Scientist: The target is Transcription regulator PadR N-terminal domain-containing protein.

Target sequence: MRRRNNTALVKNEEKVLIMALDLLSNGEVSFHGYRISRQLKEKTETRPMAYTTLYRCLVRLEERELLKSKWITPDDGAQPKRVYTLTKTGKAAAKELKAASQD

Starting minibinder: HNGISERDRKMAELSVQFAGMILKNGEDAAEIKRFLRDIKAQVQELRKKSPEAARQLVRDVLDSARANGSPKNFAKFVRLFREVMQ

Predicted structure:
């Protein structure tokens, strides 16, 4: 059985990365992780992704430089939030993964 | 002197933000329970590294829920919190 090389992603990380690409394709350049959780629930397999699994995916995708993030503190009293953006490398990886999953 | 990792801190930050979003969006009881079960597991794992960080995560989750939910929605969250986390 062939093993993945040095940039291997687990299945859940691939899902999150592909969903980030879908958001970008719809004109959303940046997103909060909660938006991904909403999309994951709508595209349910038999078992929805746990919240802590999603958190880990976002953190690991940023560690791999497939995502980057910025902390935003709104002036209007809304709670501060971390906003993610797909990097150029992340976009390329997501496109490759999406193409590979078409069968 | 390293009780928790950078990854642990980022995950706790996300948990706190999600608590606020869940209350702000008025998610139903089933979704709140699913969130709280994940929080319970996260707290249990974090406690192995730092009991203080685990207590802080619980406080921050409740504070975020209070700040972002109506009093009625926060009361629902607290009731479900007690049900799941005990």

Colleague: All structures and outcomes here are computed predictions, with no experimental backing.

Scientist: Is Arg7→Asn/Phe18→Trp a favourable change to the binder?

Colleague: No, it is predicted to be very unfavourable, so the start remains the incumbent. Binder Arg7 originally pairs with target Glu63, while Phe18 nestles among target Tyr34, Tyr51 and Tyr55. Tryptophan may overfill that site, but no reliable pose shows this.

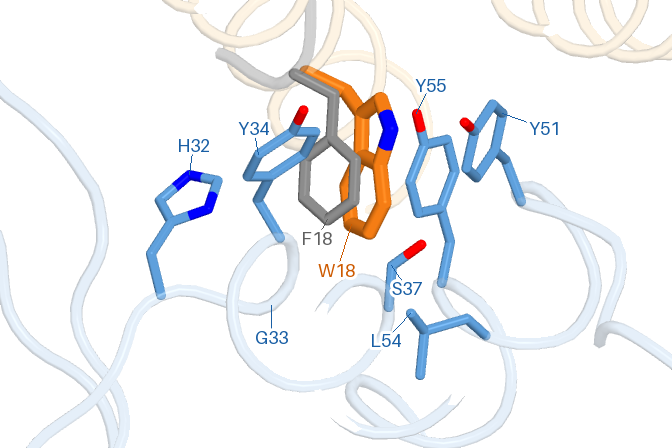
Phe18→Trp, old side chain gray and new orange, with target residues including Tyr34, Tyr51 and Tyr55 in blue. In every panel, a dashed line is a polar contact in that particular model; only those that persist from model to model count as bonds in the text.

Scientist: Which way does Arg7→Ile/Glu27→Gln shift affinity?

Colleague: Downward; predicted affinity drops. Binder Ile7 only grazes the target, and loop residue Gln27 keeps the hydrogen bond to target Tyr34. Both are uncharged, forfeiting salt bridges to target Glu63 and Arg38, a plausible cost.

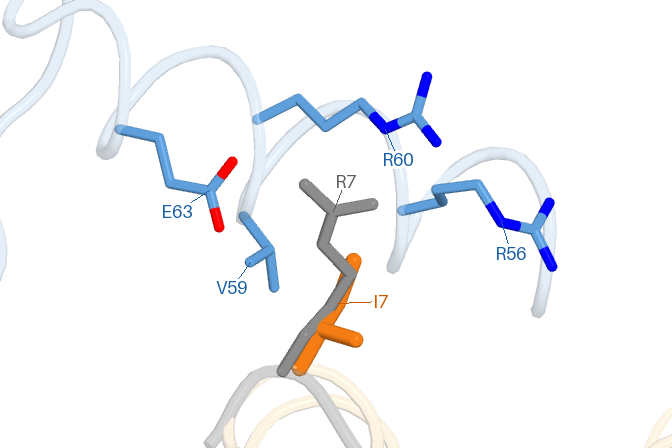
Arg7→Ile with target Val59, Arg60 and Glu63.

Scientist: Up, down or flat after Met11→Glu/Glu13→Gln/Asn25→Arg?

Colleague: Down, by prediction. Along the binder's first helix, Glu11 loses methionine's contact with target Thr52, and Gln13 reduces a salt bridge with target Arg82 to a hydrogen bond. Binder Arg25 sits near target Arg38, inviting repulsion.

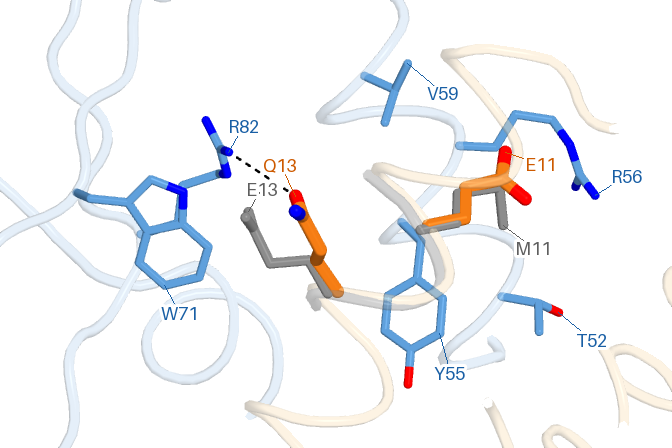
Met11→Glu/Glu13→Gln with target Thr52, Tyr55 and Arg82.

Scientist: Is Glu13→Tyr/Leu14→Met favourable?

Colleague: No, modelled binding is far worse. Binder Tyr13 still touches target Trp71 but cannot pair its charge with Arg82 as glutamate does. Binder Met14 trades target Leu58 for Tyr84. Either change could be responsible.

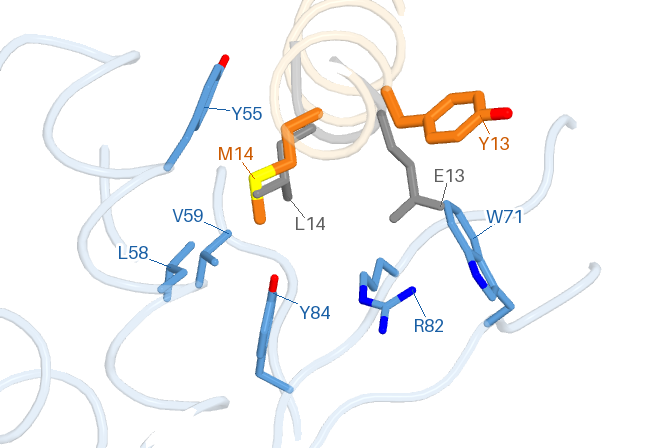
Glu13→Tyr/Leu14→Met with target Leu58, Trp71, Arg82 and Tyr84.

Scientist: Where does Lys10→Trp/Met11→Asp/Asp38→Ile move affinity?

Colleague: Sharply downward in the prediction, with no dependable pose. The changes remove binder side chains that pair with target Glu62, cover Tyr55 and hydrogen-bond to Tyr51's backbone. The replacements seem poorly suited to those jobs.

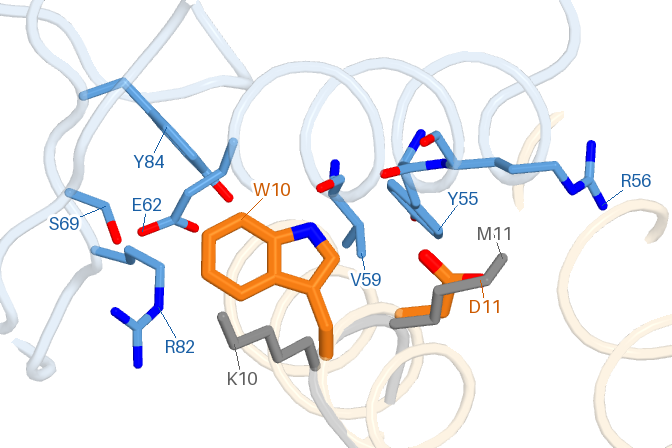
Lys10→Trp/Met11→Asp laid onto the incumbent's pose, with target Tyr55, Val59 and Glu62.

Scientist: Up, down or flat with Ser15→Glu/Asp38→Phe?

Colleague: Far down, as computed, and the placement is uncertain. The binder's small Ser15 lies against target Tyr55, where glutamate may not fit. Phenylalanine also cannot supply binder Asp38's hydrogen bond to the target backbone.

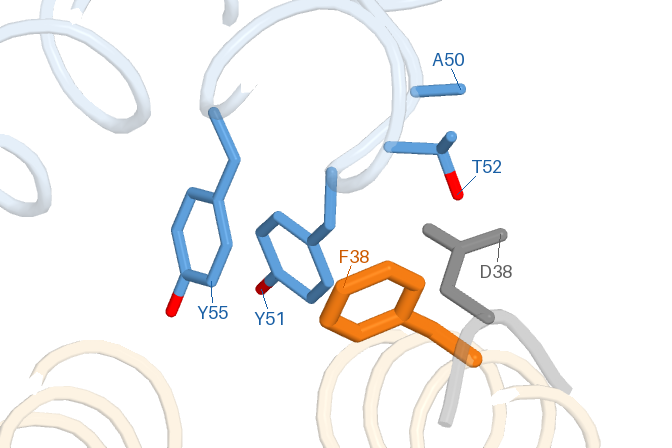
Asp38→Phe with target Tyr51, Thr52 and Tyr55.

Scientist: Does Glu31→Gln/Arg34→Phe favour binding?

Colleague: No, it is predicted to be unfavourable. On the binder's second helix, Gln31 loses the salt bridge to target Lys41 and the hydrogen bond to Tyr51. Binder Phe34 lies against the target's loop but gives up a hydrogen bond to its Met49 backbone. Packing apparently cannot compensate.

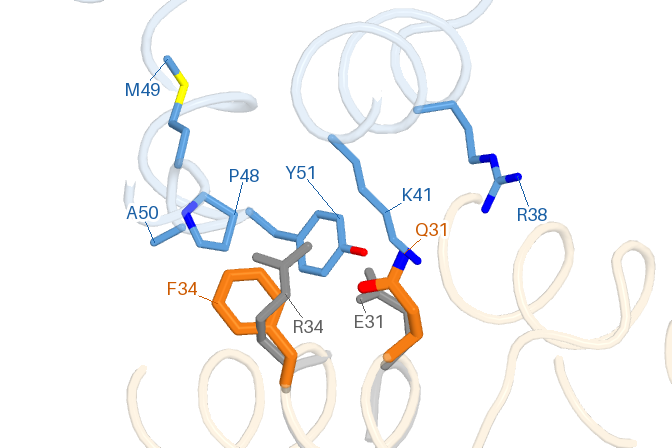
Glu31→Gln/Arg34→Phe with target Lys41, Met49 and Tyr51.

Scientist: Which direction for Arg7→Leu/Ser15→Asp/Arg34→Tyr?

Colleague: Downward; expected affinity falls greatly. Binder Tyr34 hydrogen-bonds to the target backbone at Met49 and Ala50. However, binder Leu7 drops the bridge to target Glu63, and Asp15 puts a charge against target Tyr55, which loses contact with binder Met11. Those costs may dominate.

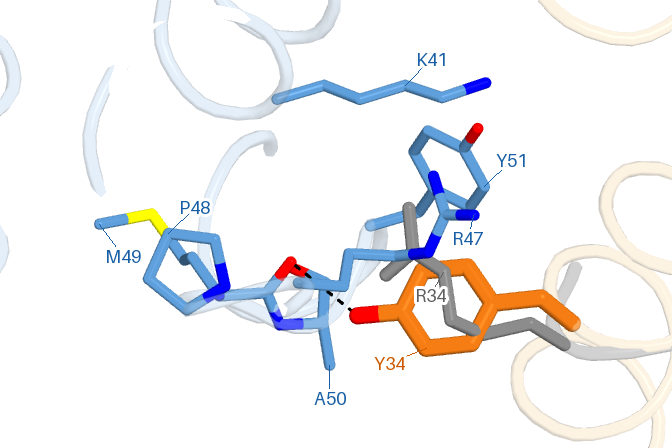
Arg34→Tyr with target Met49, Ala50 and Tyr51.

Scientist: Up, down or flat after Ile22→Leu/Arg34→Trp?

Colleague: Well down, by prediction. Binder Leu22 still meets target Tyr34, while Trp34 reaches target Arg47 but loses the backbone bond to Met49. Contacts with target Leu58 and His32 also slip, suggesting a wider disturbance.

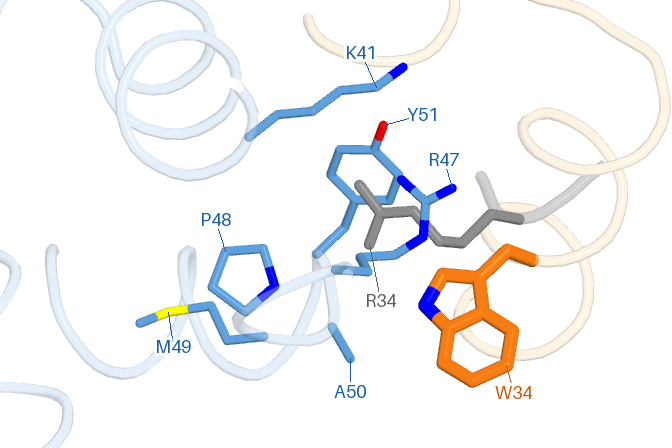
Arg34→Trp with target Arg47, Met49 and Tyr51.

Scientist: Is Arg34→Lys/Ser64→Ala favourable?

Colleague: No, modelled binding weakens. Binder Lys34 preserves arginine's contacts, but neighbouring Glu31 loses its bridge to target Lys41, so the cost may be indirect. On the binder's third helix, Ala64 gives up a faint touch on target Gln79.

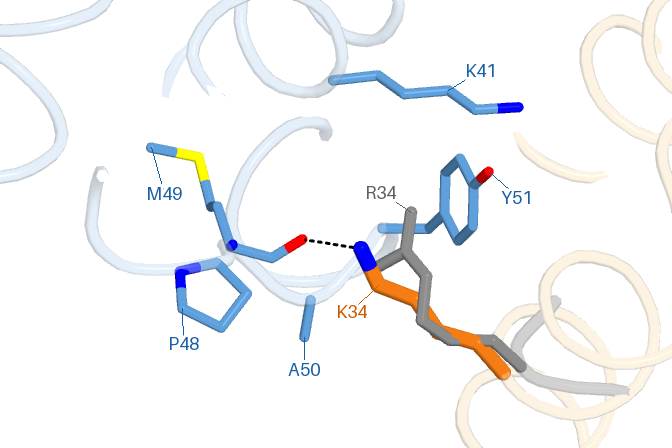
Arg34→Lys with target Lys41, Met49 and Tyr51.

Scientist: How does Lys10→Arg/Met11→Ala/Arg34→Glu shift affinity?

Colleague: Steeply downward, as predicted, leaving the start as incumbent. Binder Arg10 keeps the bridge to target Glu62 but approaches the target's positive Arg82. Short Ala11 scarcely reaches target Tyr55, and binder Glu34 loses target Met49 and Tyr51. All could contribute.

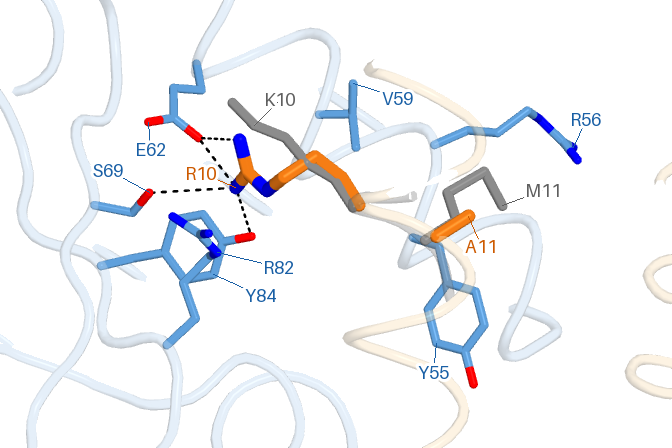
Lys10→Arg/Met11→Ala with target Tyr55, Glu62 and Arg82.

Scientist: Up, down or flat with Met21→Gln/Phe35→Ile?

Colleague: Up, by prediction, and this variant becomes the incumbent. Binder Gln21 still rests on target His32 and Tyr34, and Ile35 on target Tyr51. Glutamine may suit those partly polar rings, but with gains and losses elsewhere, the contacts offer no clear explanation.

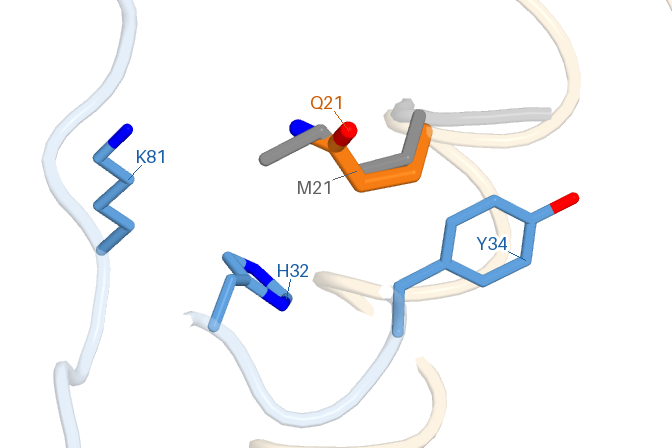
Met21→Gln with target His32, Tyr34 and Lys81.

Scientist: On that new incumbent, is Phe18→Tyr/Glu31→Ser favourable?

Colleague: No, predicted binding is much worse. Binder Tyr18 gains a hydrogen bond to target Ser37 but leaves Leu54. Binder Ser31, short and neutral, loses the bonds to target Lys41 and Tyr51, which may outweigh the gain.

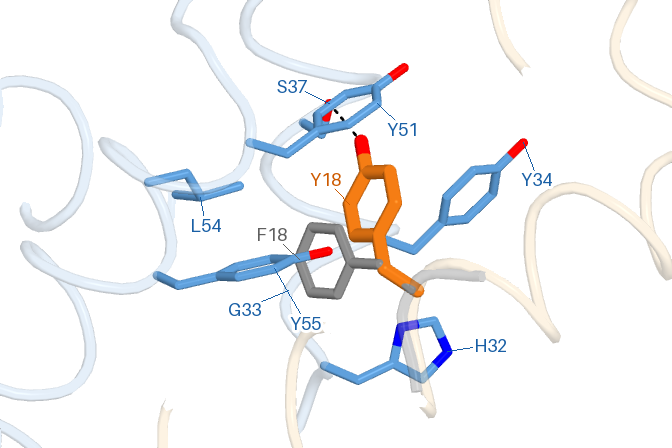
Phe18→Tyr with target Ser37, Tyr51 and Leu54.

Scientist: Which way does Gln17→Glu/Asn25→Ala/Lys49→Ile take affinity?

Colleague: Far downward in the prediction, without a trustworthy pose. In the incumbent, Gln17 hydrogen-bonds to target Arg82's backbone, Asn25 brushes target Tyr34 and Arg38, and Lys49 has no stable target contact. That doesn't reveal which change hurts.

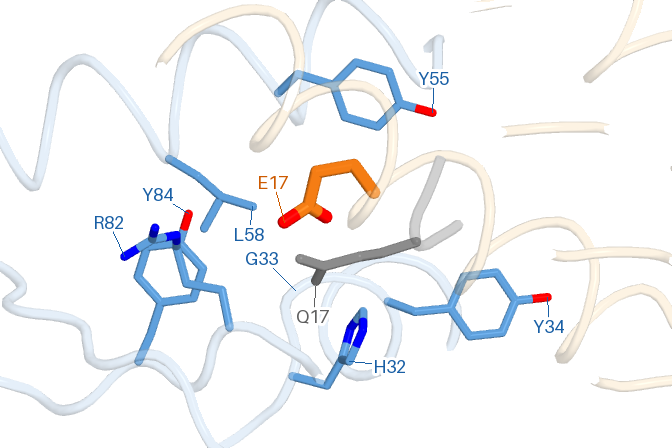
Gln17→Glu laid onto the incumbent's pose, with target His32, Arg82 and Tyr84.

Scientist: Up, down or flat after Met11→Ser/Leu14→Tyr/Ala67→Tyr?

Colleague: Sharply down, as computed, with no settled placement. Binder Met11 and Leu14 normally cover target Tyr55, while Ala67 meets target Gln79. Serine may offer too little nonpolar surface, and the tyrosines too much bulk.

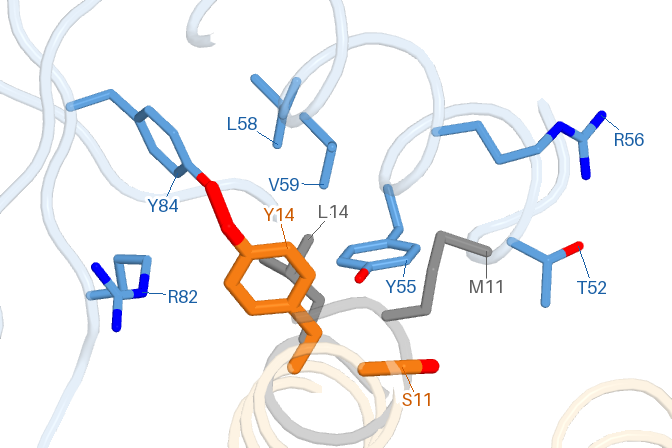
Met11→Ser/Leu14→Tyr with target Thr52, Tyr55 and Leu58.

Scientist: Is Glu13→Val/Gln21→Tyr/Glu31→Tyr favourable?

Colleague: No, it is modelled as strongly unfavourable. Removing both binder glutamates sacrifices salt bridges to target Arg82 and Lys41, a likely cost. The pose is too uncertain to say how binder Tyr21 fits against target His32 and Tyr34.

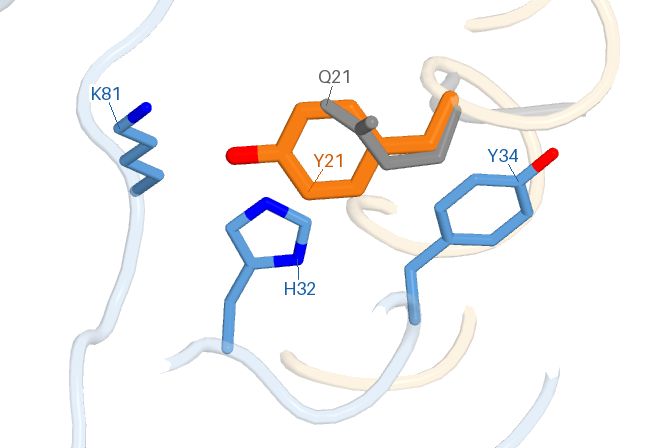
Gln21→Tyr with target His32, Tyr34 and Lys81.

Scientist: Which direction for Leu14→Met/Gln17→Arg/Glu31→Ala?

Colleague: Downward; predicted affinity plunges, and no convincing pose emerges. Binder Arg17 would bring positive charge toward target Lys81 and Arg82, while Ala31 cannot maintain the bonds to target Lys41 and Tyr51. The effect of replacing binder Leu14 beside target Tyr55 is unresolved.

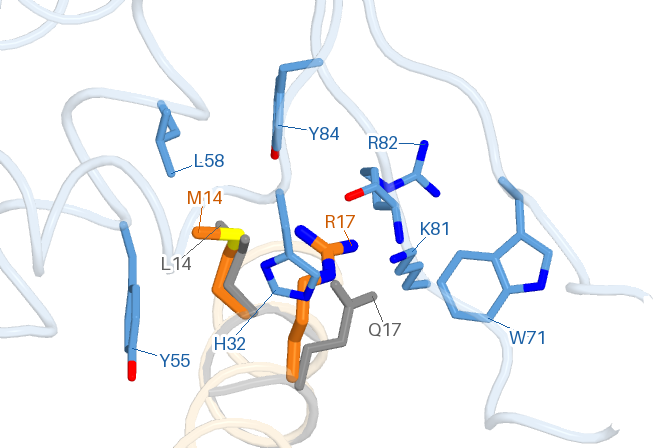
Leu14→Met/Gln17→Arg laid onto the incumbent's pose, with target Tyr55, Lys81 and Arg82.

Scientist: Up, down or flat with Glu31→Ser/Asp63→Glu?

Colleague: Far down, by prediction. Binder position 63 makes no lasting target contact either way, so suspicion falls on position 31. Serine only skims target Lys41, where glutamate forms a salt bridge while also hydrogen-bonding to target Tyr51.

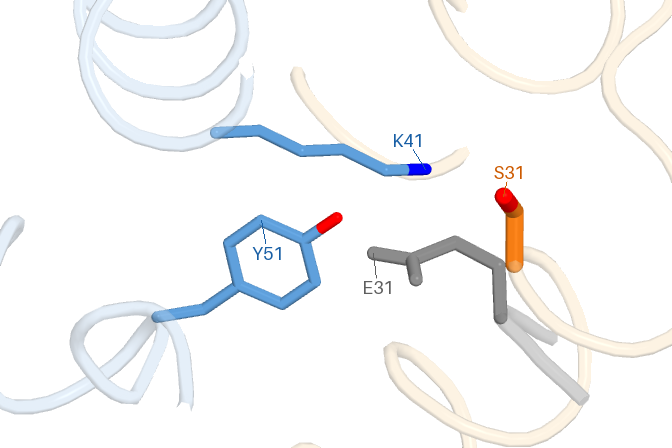
Glu31→Ser with target Lys41 and Tyr51.

Scientist: Is Ser15→Ala/Gln17→Glu/Ile35→Phe favourable?

Colleague: Yes, predicted binding improves, making this the incumbent. Binder Ala15 offers target Tyr55 a small nonpolar surface, and restored Phe35 meets target Tyr51. Binder Glu17 exchanges a backbone hydrogen bond for a salt bridge with target Arg82 and contact with Trp71, although binder Lys10 loses its bridge to target Glu62. The new charge pair may help, but Gln17→Glu also appears in a much poorer variant, so it cannot take the credit alone.

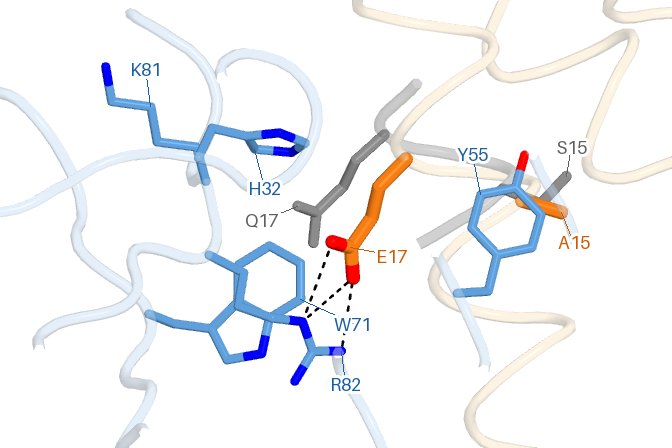
Ser15→Ala/Gln17→Glu with target Tyr55, Trp71 and Arg82.

Scientist: Which design is best overall?

Colleague: This incumbent, which differs from the start by Ser15→Ala/Gln17→Glu/Met21→Gln. It is predicted to bind far better, with a confidently modelled interface.

Final sequence: HNGISERDRKMAELAVEFAGQILKNGEDAAEIKRFLRDIKAQVQELRKKSPEAARQLVRDVLDSARANGSPKNFAKFVRLFREVMQ

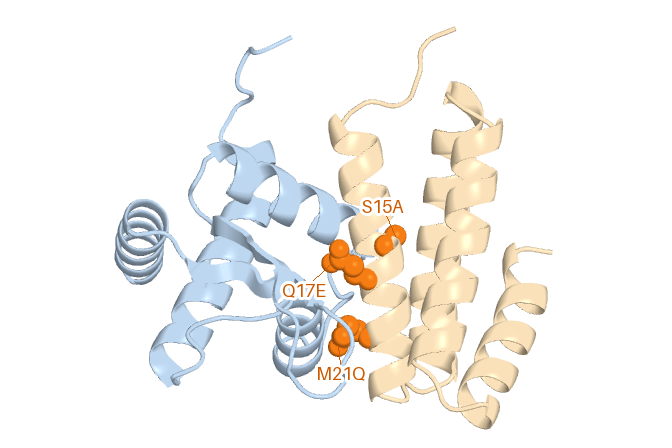
The final complex, target pale blue and binder pale orange, with side chains that differ from the start as orange spheres.

Scientist: What does this target want from a binder?

Colleague: The predictions favour a nonpolar core over target Tyr34, Tyr51 and Tyr55, supplied by binder Met11, Leu14, Phe18, Ile22 and Phe35, with small Ala15 and polar Gln21 alongside.

Around it, they favour complementary charges: binder Glu31 facing target Lys41, binder Glu13 and Glu17 facing target Arg82, and binder Arg7 facing target Glu63. Binder Arg34 and Asp38 hydrogen-bond to the target's backbone, and binder Glu27 to target Tyr34.

They argue against removing those polar partners, especially binder Glu31, putting aromatics at binder position 34, enlarging Phe18, shrinking Met11 or placing acids against target Tyr55. Since every variant combines changes, each of these preferences remains an inference.